# Antibody Fv mutants against a BrnT family toxin

The target was a bacterial toxin of the BrnT family.

Target sequence: MMGIRFEWDETKSRENKRKHGVSFDEAQTVFLDENAIRYYDPDHSEDEDRFIMLGMSFKLRVLVVCHCYRLDDKIIRIVSARRANKKEAAVYPVRKPRCSQRG

Starting Fv: VH: EVQLVQSGAEVKKPGSSVKVSCKASGYTVTSYDISWVRQAPGQGLEWMGEIMLIFGAAYYAQKFQGRVTITADESTSTAYMELSSLRSEDTAVYYCARLSITRNSLDYWGQGTLVTVSS VL: NFMLTQPHSVSESPGKTVTISCTRSSGKIRKRYLQWYQQRPGSAPTTVIYRGDNRPSGVPDRFSGSIDSSSNSASLTISGLKTEDEADYYCQSLDTDLQEKVFGGGTKLTVL

Backbone model:
């Protein structure tokens, strides 16, 4: 994580915690999860590239973290975060170490 | 001075595997993903998958799921693509390329690695 | 899951203007996921347009990109054609359902 910084609106973080039970402080820890999956999210404004990170937080729960990238890919701005529903959590991989990875 | 330097050409028999390396330099390697794209002789470009170097997570095109493995060694700034159960139609030039998330583009490409699969 | 259709080849004289089309077969073409790559013979591709109409540093302003929502297509326009523009050109987009990058079939540009 060296060289990557996080930013967010603190008022939005408090609102997100009130609404979804997830602070952006917790949400950023999903980016330490080697098993996290990043998705391109097409259903937002034309001028904003938004992404979803599906991953496990330090509280051992699977989150859906909406984010975007700033400053030559070096800043991650967290926009929203919530717990994954059952369907989304089922997509989250549990990868076993192997000498070669075959699907 | 961004550079992606790939391993040399290989000749392989059907049924075997090949592992191509891609060493990155001249930029903050963990800030970018590495994609793998191949091009059969006289044909177009075909995306195979990519790896997020910061997380080590790899994603594969459905066509290659089960035959391709993309890995990275952050300490040496090197990505690898391994393709197994080779067939003659896997003969192609294999490229690694750096993905810029903010541009949604493959902005720097390696020189390519020719893999020839023949009996 | 969709295809990006490009003309197989186009040709035009030096100094003239050429337009290369890229039509998405299903689902809406999105400017922010649309790139153009140039590949000269024997070389790796290079980006000439990203996110529909942006030029990387070093790409001449005679290269331009556009989106036509009504025909569900993108265009690469090269004005003031030079012989060095002779190359294969690929559009590329994203299949958000599969989360895969998709290339068009490529267009061979000949500068006569």

The site spanned target strands carrying Arg38, Tyr40, Phe51 and Tyr69, acidic loops containing Asp49, Asp72 and Asp73, and a helical stretch at Phe31 and Leu32. All structures and outcomes were computed predictions, untested by experiment.

Numbering is sequential along each chain. Binder residues are marked VH or VL, and unmarked residues belong to the target. Each mutant was built on, and compared with, the best design so far, called the template.

## VH p.Ile101Leu and VL p.Tyr33Leu

Together, VH p.Ile101Leu and VL p.Tyr33Leu were expected to make binding far stronger. The starting Fv could not be placed reliably on the target. In the mutant, VH Leu101 in CDR-H3 lay against Arg38, Phe51 and Tyr69, with its backbone hydrogen-bonded to Asp73, while VL Leu33 in CDR-L1 met Tyr40. Both leucines plausibly suited this aromatic surface, though their contributions were not separated here. This mutant became the template.

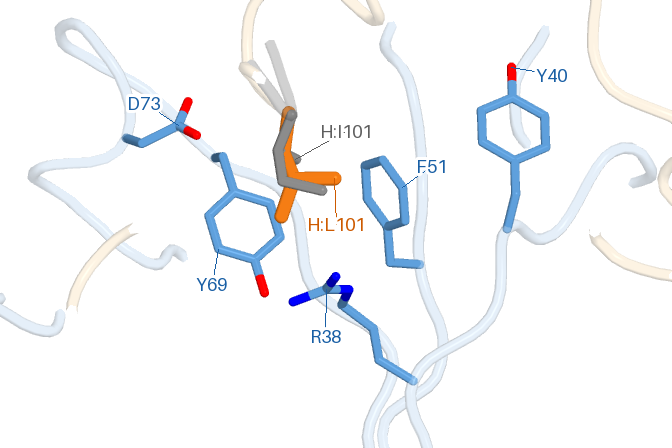
VH p.Ile101Leu, with the old side chain gray, the new one orange, and target Arg38, Tyr40, Phe51, Tyr69 and Asp73 blue. Here and below, any dashes link polar atoms that lie close in one sampled model; the text goes by what most predictions agree on, which may be fewer bonds.

## VH p.Tyr59Ile

VH p.Tyr59Ile likely left complex formation unaffected, and the template was kept. The CDR-H2 tyrosine had touched Ile37 and hydrogen-bonded to the Arg38 backbone, whereas isoleucine made no lasting contact. Those interactions apparently contributed little.

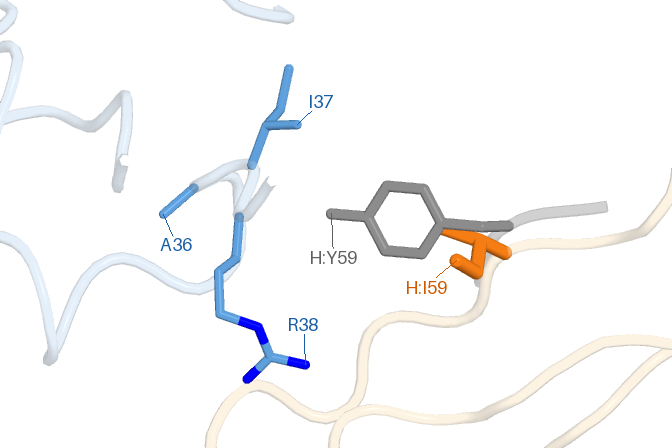
VH p.Tyr59Ile with target Ala36, Ile37 and Arg38.

## VH p.Leu101Phe

The predicted binding of VH p.Leu101Phe was judged about equal to the template's, so leucine stayed. Phenylalanine preserved the contacts with Arg38, Phe51 and Tyr69 and the backbone hydrogen bond, and added packing against Asp73. The site seemed to accept a larger hydrophobic group without rewarding it.

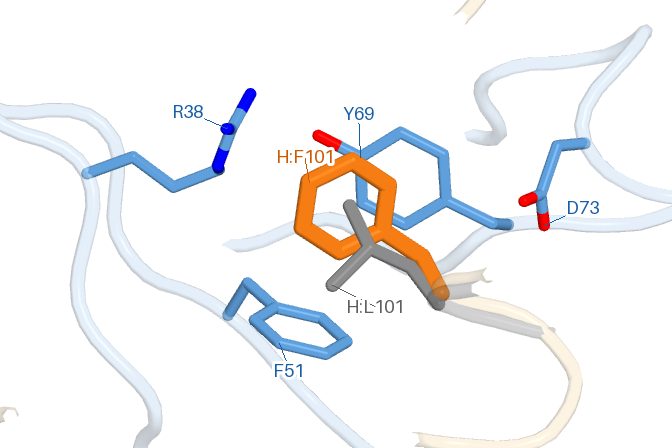
VH p.Leu101Phe with target Arg38, Phe51, Tyr69 and Asp73.

## VH p.Met52Gln

Relative to the template, VH p.Met52Gln left the modelled interaction about as strong, and it was not adopted. Glutamine rested against Arg38 as the CDR-H2 methionine had, suggesting that a flexible, neutral side chain of similar length sufficed.

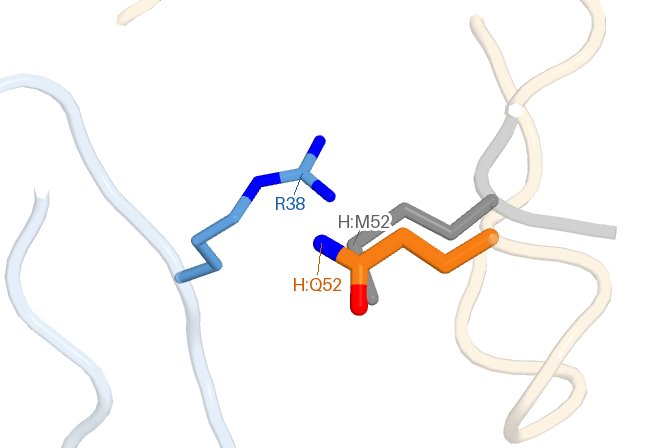
VH p.Met52Gln beside target Arg38.

## VH p.Asn104Arg

The target was predicted to associate less readily with VH p.Asn104Arg, which was set aside. The CDR-H3 asparagine had hydrogen-bonded to Asp49; arginine instead lay against Tyr40, Asp49 and Phe51. VL Arg32 lost its packing against Asp49 and gained a hydrogen bond to the Ser45 backbone. The longer side chain may have disturbed how both chains met this acidic loop.

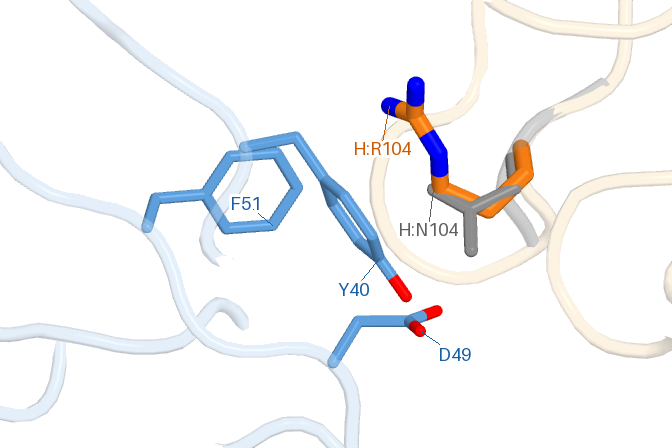
VH p.Asn104Arg with target Tyr40, Asp49 and Phe51.

## VH p.Met52Asp

There was reason to expect weaker binding from VH p.Met52Asp, so methionine stayed. Packing against Arg38 gave way to a salt bridge. VH Tyr59 lost contact with Ile37, while VH Phe55 reached Met1 and VL Arg32 reached Asp47. Since neutral glutamine was tolerated, the new ion pair perhaps failed to repay the lost packing and the cost of stripping water from a carboxylate.

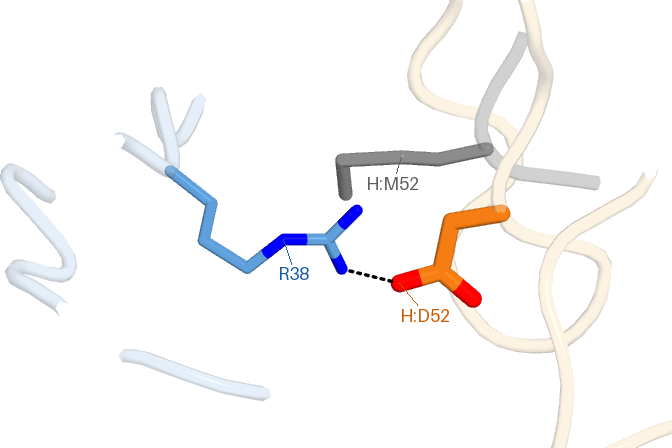
VH p.Met52Asp beside target Arg38.

## VH p.Leu101Ile

The reversion VH p.Leu101Ile likely disfavored complex formation and was dropped. Isoleucine retained Phe51, Tyr69 and the backbone bond to Asp73 but no longer met Arg38. Asp49 also lost its hydrogen bond from VH Asn104 and its packing with VL Arg32. This isolated a benefit of leucine. Isoleucine branches nearer the backbone than leucine or phenylalanine, which may have spoiled the fit.

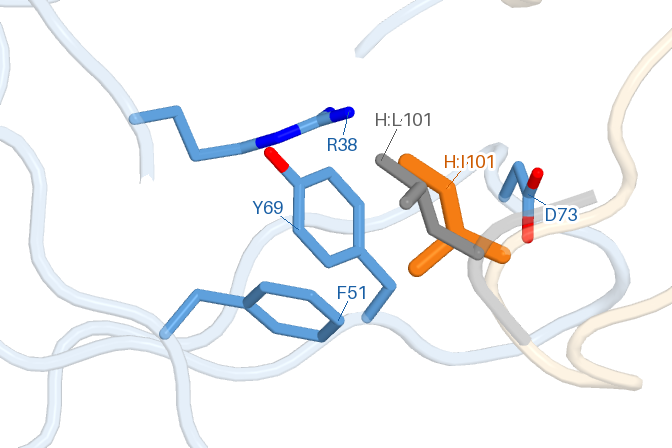
VH p.Leu101Ile with target Arg38, Phe51, Tyr69 and Asp73.

## VH p.Leu101Asp and VH p.Asn104Ile

With VH p.Leu101Asp and VH p.Asn104Ile, computed binding was judged far worse, and the template stood. No dependable bound arrangement emerged. A charge replaced the leucine that had met Phe51 and Tyr69, and a nonpolar side chain replaced the hydrogen-bond partner of Asp49. Either change, or both, could have been responsible.

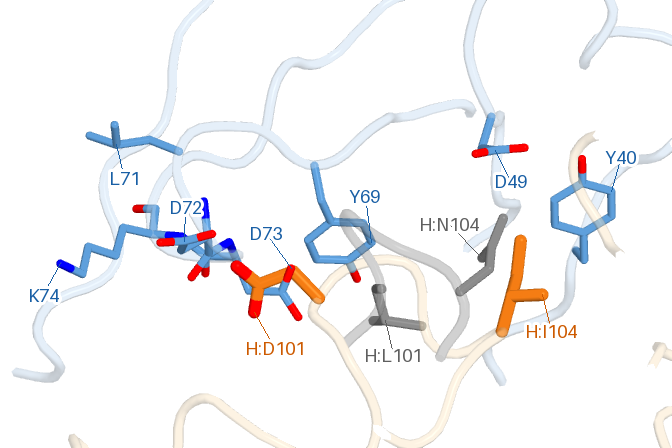
VH p.Leu101Asp and VH p.Asn104Ile laid onto the template's pose, with target Tyr40, Asp49, Tyr69 and Leu71 to Lys74.

## VH p.Ser100His

Compared with the template, VH p.Ser100His made the modelled interaction far weaker and was discarded. The CDR-H3 serine had only grazed Asp73. Histidine hydrogen-bonded to Asp72, and VL Arg32 gained bonds to the Ser45 and Glu46 backbones. However, VH Tyr32 lost its hold on Asp72 and Asp73, and VH Tyr59 left Ile37. Accommodating the rigid, polar ring may have displaced more useful contacts.

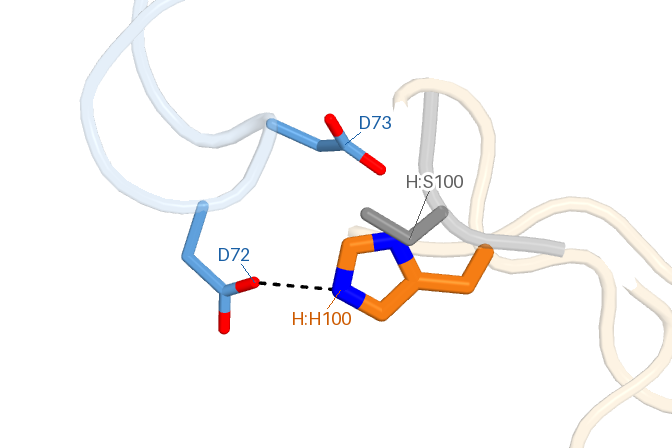
VH p.Ser100His with target Asp72 and Asp73.

## VH p.Ser100Leu

VH p.Ser100Leu was predicted to associate with the target more readily, and it became the template. Where serine had scarcely reached Asp73, leucine packed against both Asp72 and Asp73, and VH Arg103 gained a salt bridge to Asp72. Leucine probably filled space beside the loop while letting a neighbor pair with its charge.

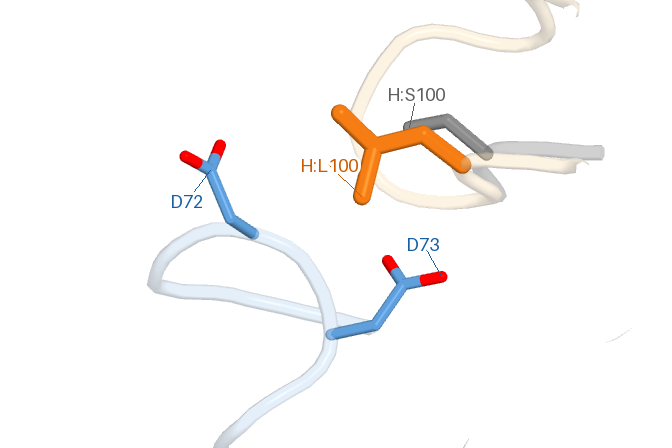
VH p.Ser100Leu with target Asp72 and Asp73.

## VH p.Leu100Lys and VH p.Leu101Asn

VH p.Leu100Lys with VH p.Leu101Asn was expected to weaken binding, so both leucines stayed. Lysine formed a salt bridge to Asp72, but VH Arg103 lost its own. Asparagine kept Tyr69 and added a hydrogen bond to Asp73 while giving up Arg38 and Phe51. VH Thr102 exchanged its bond to the Asp73 backbone for contacts with Tyr69 and Arg70. The new polar contacts seemingly did not cover these losses.

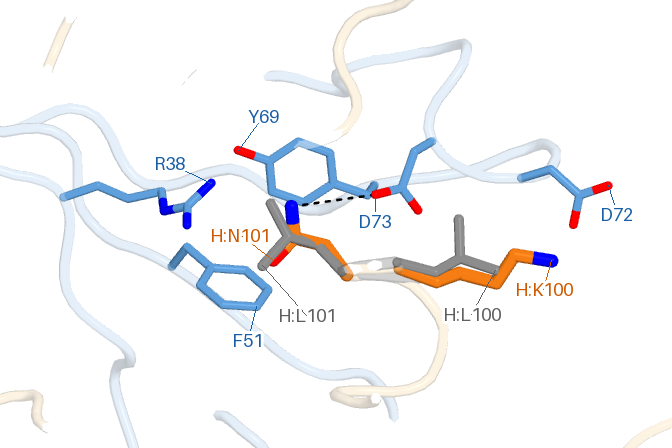
VH p.Leu100Lys and VH p.Leu101Asn with target Arg38, Phe51, Tyr69, Asp72 and Asp73.

## VH p.Asn104Lys

VH p.Asn104Lys likely disfavored complex formation, by a large predicted margin, and was not kept. Lysine replaced the hydrogen bond to Asp49 with a salt bridge and lay against Tyr40, Asp49 and Phe51. As with arginine, VL Arg32 lost its packing against Asp49, suggesting that a long cation here competed with it for the same aspartate.

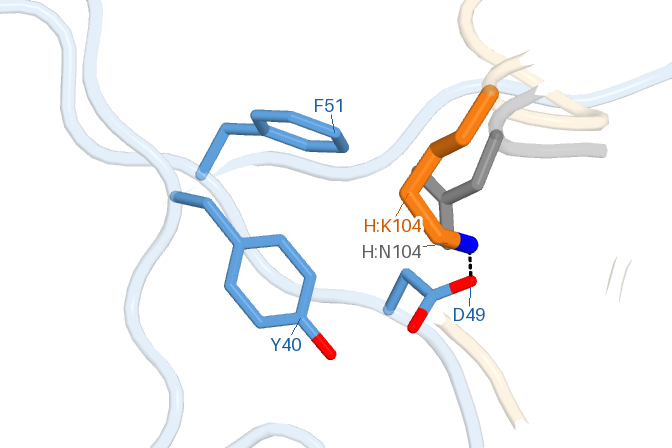
VH p.Asn104Lys with target Tyr40, Asp49 and Phe51.

## VL p.Arg30Lys and VL p.Leu94Gln

Predicted binding was judged worse for VL p.Arg30Lys with VL p.Leu94Gln, and neither was retained. In CDR-L1, lysine lost the arginine's contact with Pro42. In CDR-L3, glutamine only brushed Tyr40, where leucine had packed. VL Thr96 gained contact with Tyr40 but apparently could not compensate.

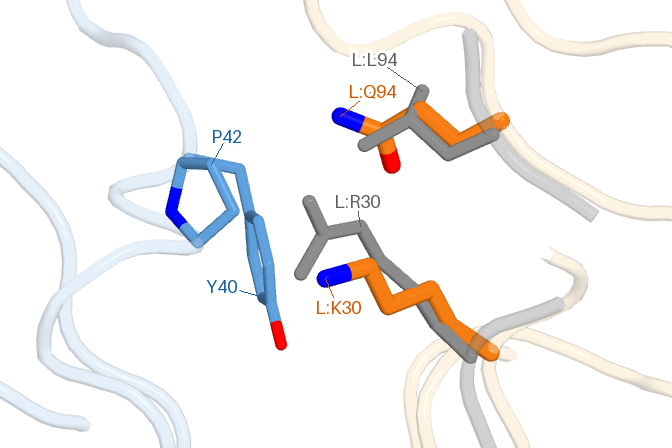
VL p.Arg30Lys and VL p.Leu94Gln with target Tyr40 and Pro42.

## VL p.Leu94Ile and VL p.Gln99Phe

Relative to the template, VL p.Leu94Ile with VL p.Gln99Phe made the computed interaction far weaker, and the pair was dropped. Isoleucine lost Tyr40, which VL Thr96 again picked up. The CDR-L3 glutamine had touched Tyr39 and hydrogen-bonded to the Tyr40 backbone; phenylalanine met Arg38 and Tyr39 but lacked that bond. Either loss at Tyr40 could have mattered.

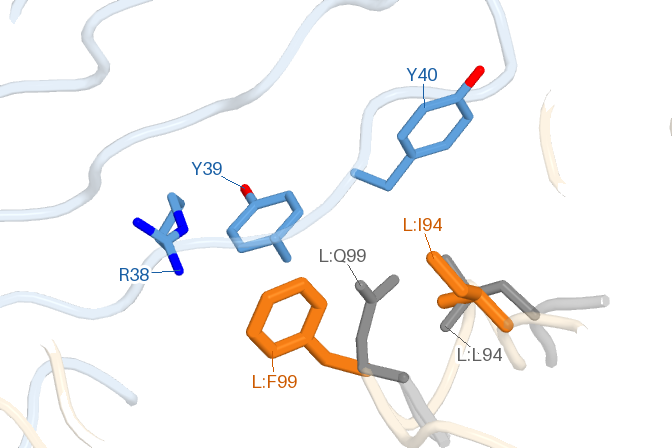
VL p.Leu94Ile and VL p.Gln99Phe with target Arg38, Tyr39 and Tyr40.

## VH p.Ser31Lys and VL p.Arg30Trp

The mutant carrying VH p.Ser31Lys and VL p.Arg30Trp was predicted to associate about as readily as the template, which stayed. The CDR-H1 serine had rested on Ile4, whereas lysine only skimmed Met2, Gly3 and Ile4. Tryptophan preserved the arginine's contact with Pro42. Both positions looked tolerant, although opposing effects could have cancelled.

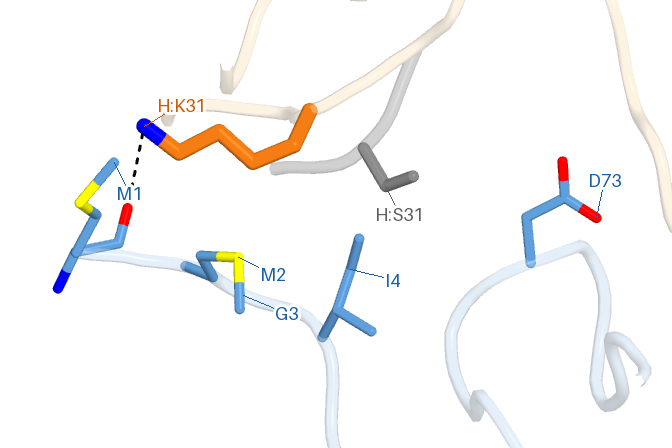
VH p.Ser31Lys with target Met1 to Ile4 and Asp73.

## VH p.Phe55Tyr and VL p.Gln99Leu

There was reason to expect far weaker binding from VH p.Phe55Tyr with VL p.Gln99Leu, and neither was adopted. The CDR-H2 phenylalanine had packed against Phe31 and Leu32, but tyrosine made only glancing contact with Asp33 and Glu34. Leucine kept Tyr39 without bonding to the Tyr40 backbone, and VL Thr96 shifted from Pro42 to Tyr40. Both replacements of VL Gln99 thus removed the same bond, though neither was tested alone.

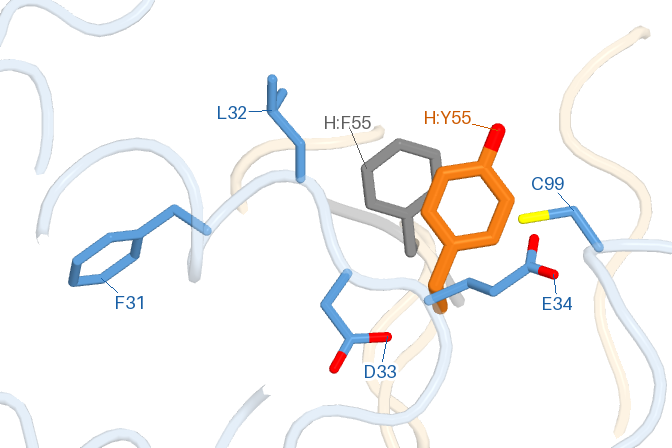
VH p.Phe55Tyr with target Phe31, Leu32, Asp33 and Glu34.

## VH p.Phe55Asn

VH p.Phe55Asn was predicted to favor complex formation and became the template. In place of the ring's packing against Phe31 and Leu32, asparagine hydrogen-bonded to the Phe31 and Asp33 backbones and touched Leu32 and Asp33. VH Met52 also gained contact with Met53. A small amide probably suited this exposed backbone better than an aromatic ring did.

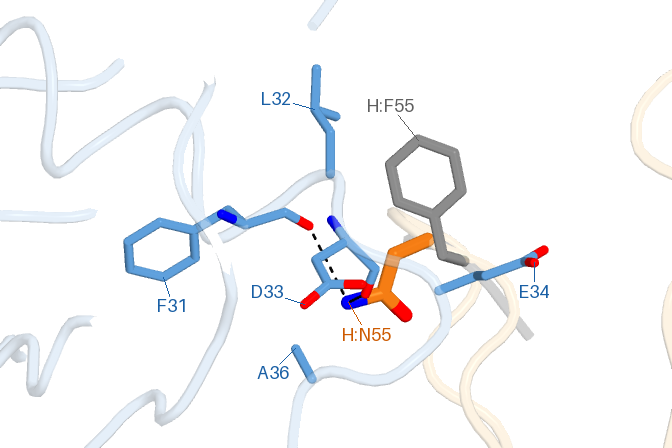
VH p.Phe55Asn with target Phe31 to Glu34 and Ala36.

## VL p.Leu33Ile

Computed binding of VL p.Leu33Ile was judged roughly equivalent to the template's, and leucine was kept. Both isomers packed against Tyr40, which seemed indifferent to their branching.

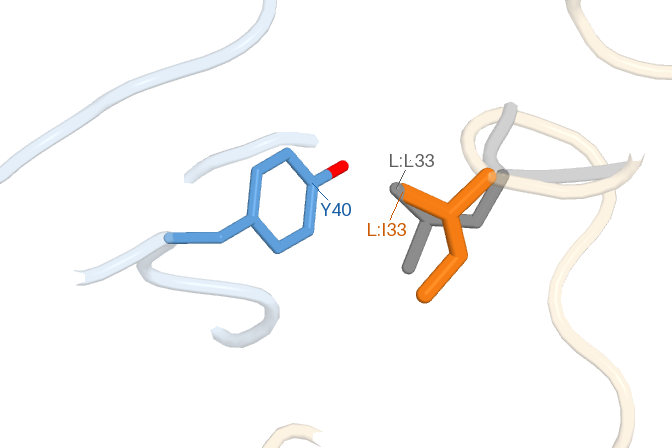
VL p.Leu33Ile beside target Tyr40.

## VH p.Phe55Asn, p.Ser100Leu and p.Ile101Leu with VL p.Tyr33Leu

The best design carried these four mutations. It was predicted to bind far better than the start, with a confidently modelled interface.

Final Fv: VH: EVQLVQSGAEVKKPGSSVKVSCKASGYTVTSYDISWVRQAPGQGLEWMGEIMLINGAAYYAQKFQGRVTITADESTSTAYMELSSLRSEDTAVYYCARLLLTRNSLDYWGQGTLVTVSS VL: NFMLTQPHSVSESPGKTVTISCTRSSGKIRKRLLQWYQQRPGSAPTTVIYRGDNRPSGVPDRFSGSIDSSSNSASLTISGLKTEDEADYYCQSLDTDLQEKVFGGGTKLTVL

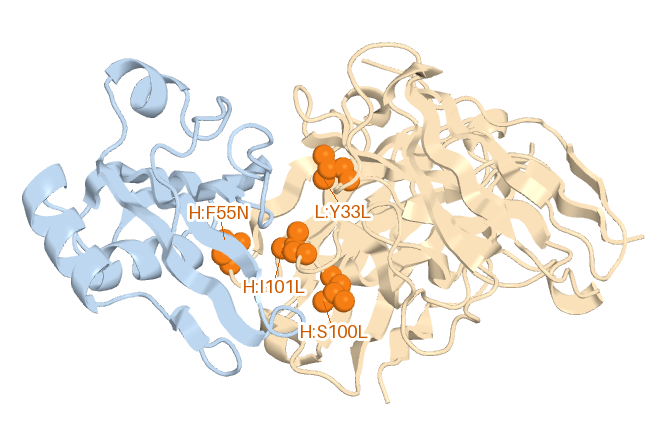
The final complex, with the target pale blue, the binder pale orange and side chains differing from the start as orange spheres.

## What the predictions favored

CDR-H3 carried the center of the interface. The predictions favored leucine or phenylalanine at VH 101 against Arg38, Phe51 and Tyr69, leucine at VH 100 beside Asp72 and Asp73, and asparagine at VH 104 for Asp49. In CDR-H2, they favored asparagine at VH 55 for the target backbone and methionine or glutamine at VH 52. In VL, the preferred arrangement surrounded Tyr40 with leucine or isoleucine at VL 33, VL Leu94 and VL Gln99, although evidence for the last two came only from double mutants.

Salt bridges came from positions never varied: VH Asp33 and VH Glu50 to Arg38, VH Arg103 to Asp72, and VL Arg32 to Asp49. The predictions argued against adding aspartate at VH 52 or a long cation at VH 104, despite the opposite charges nearby. They also disfavored histidine at VH 100 and isoleucine at VH 101, as well as double mutants that made VH 101 polar. A new contact was most promising when it left the neighboring ones intact.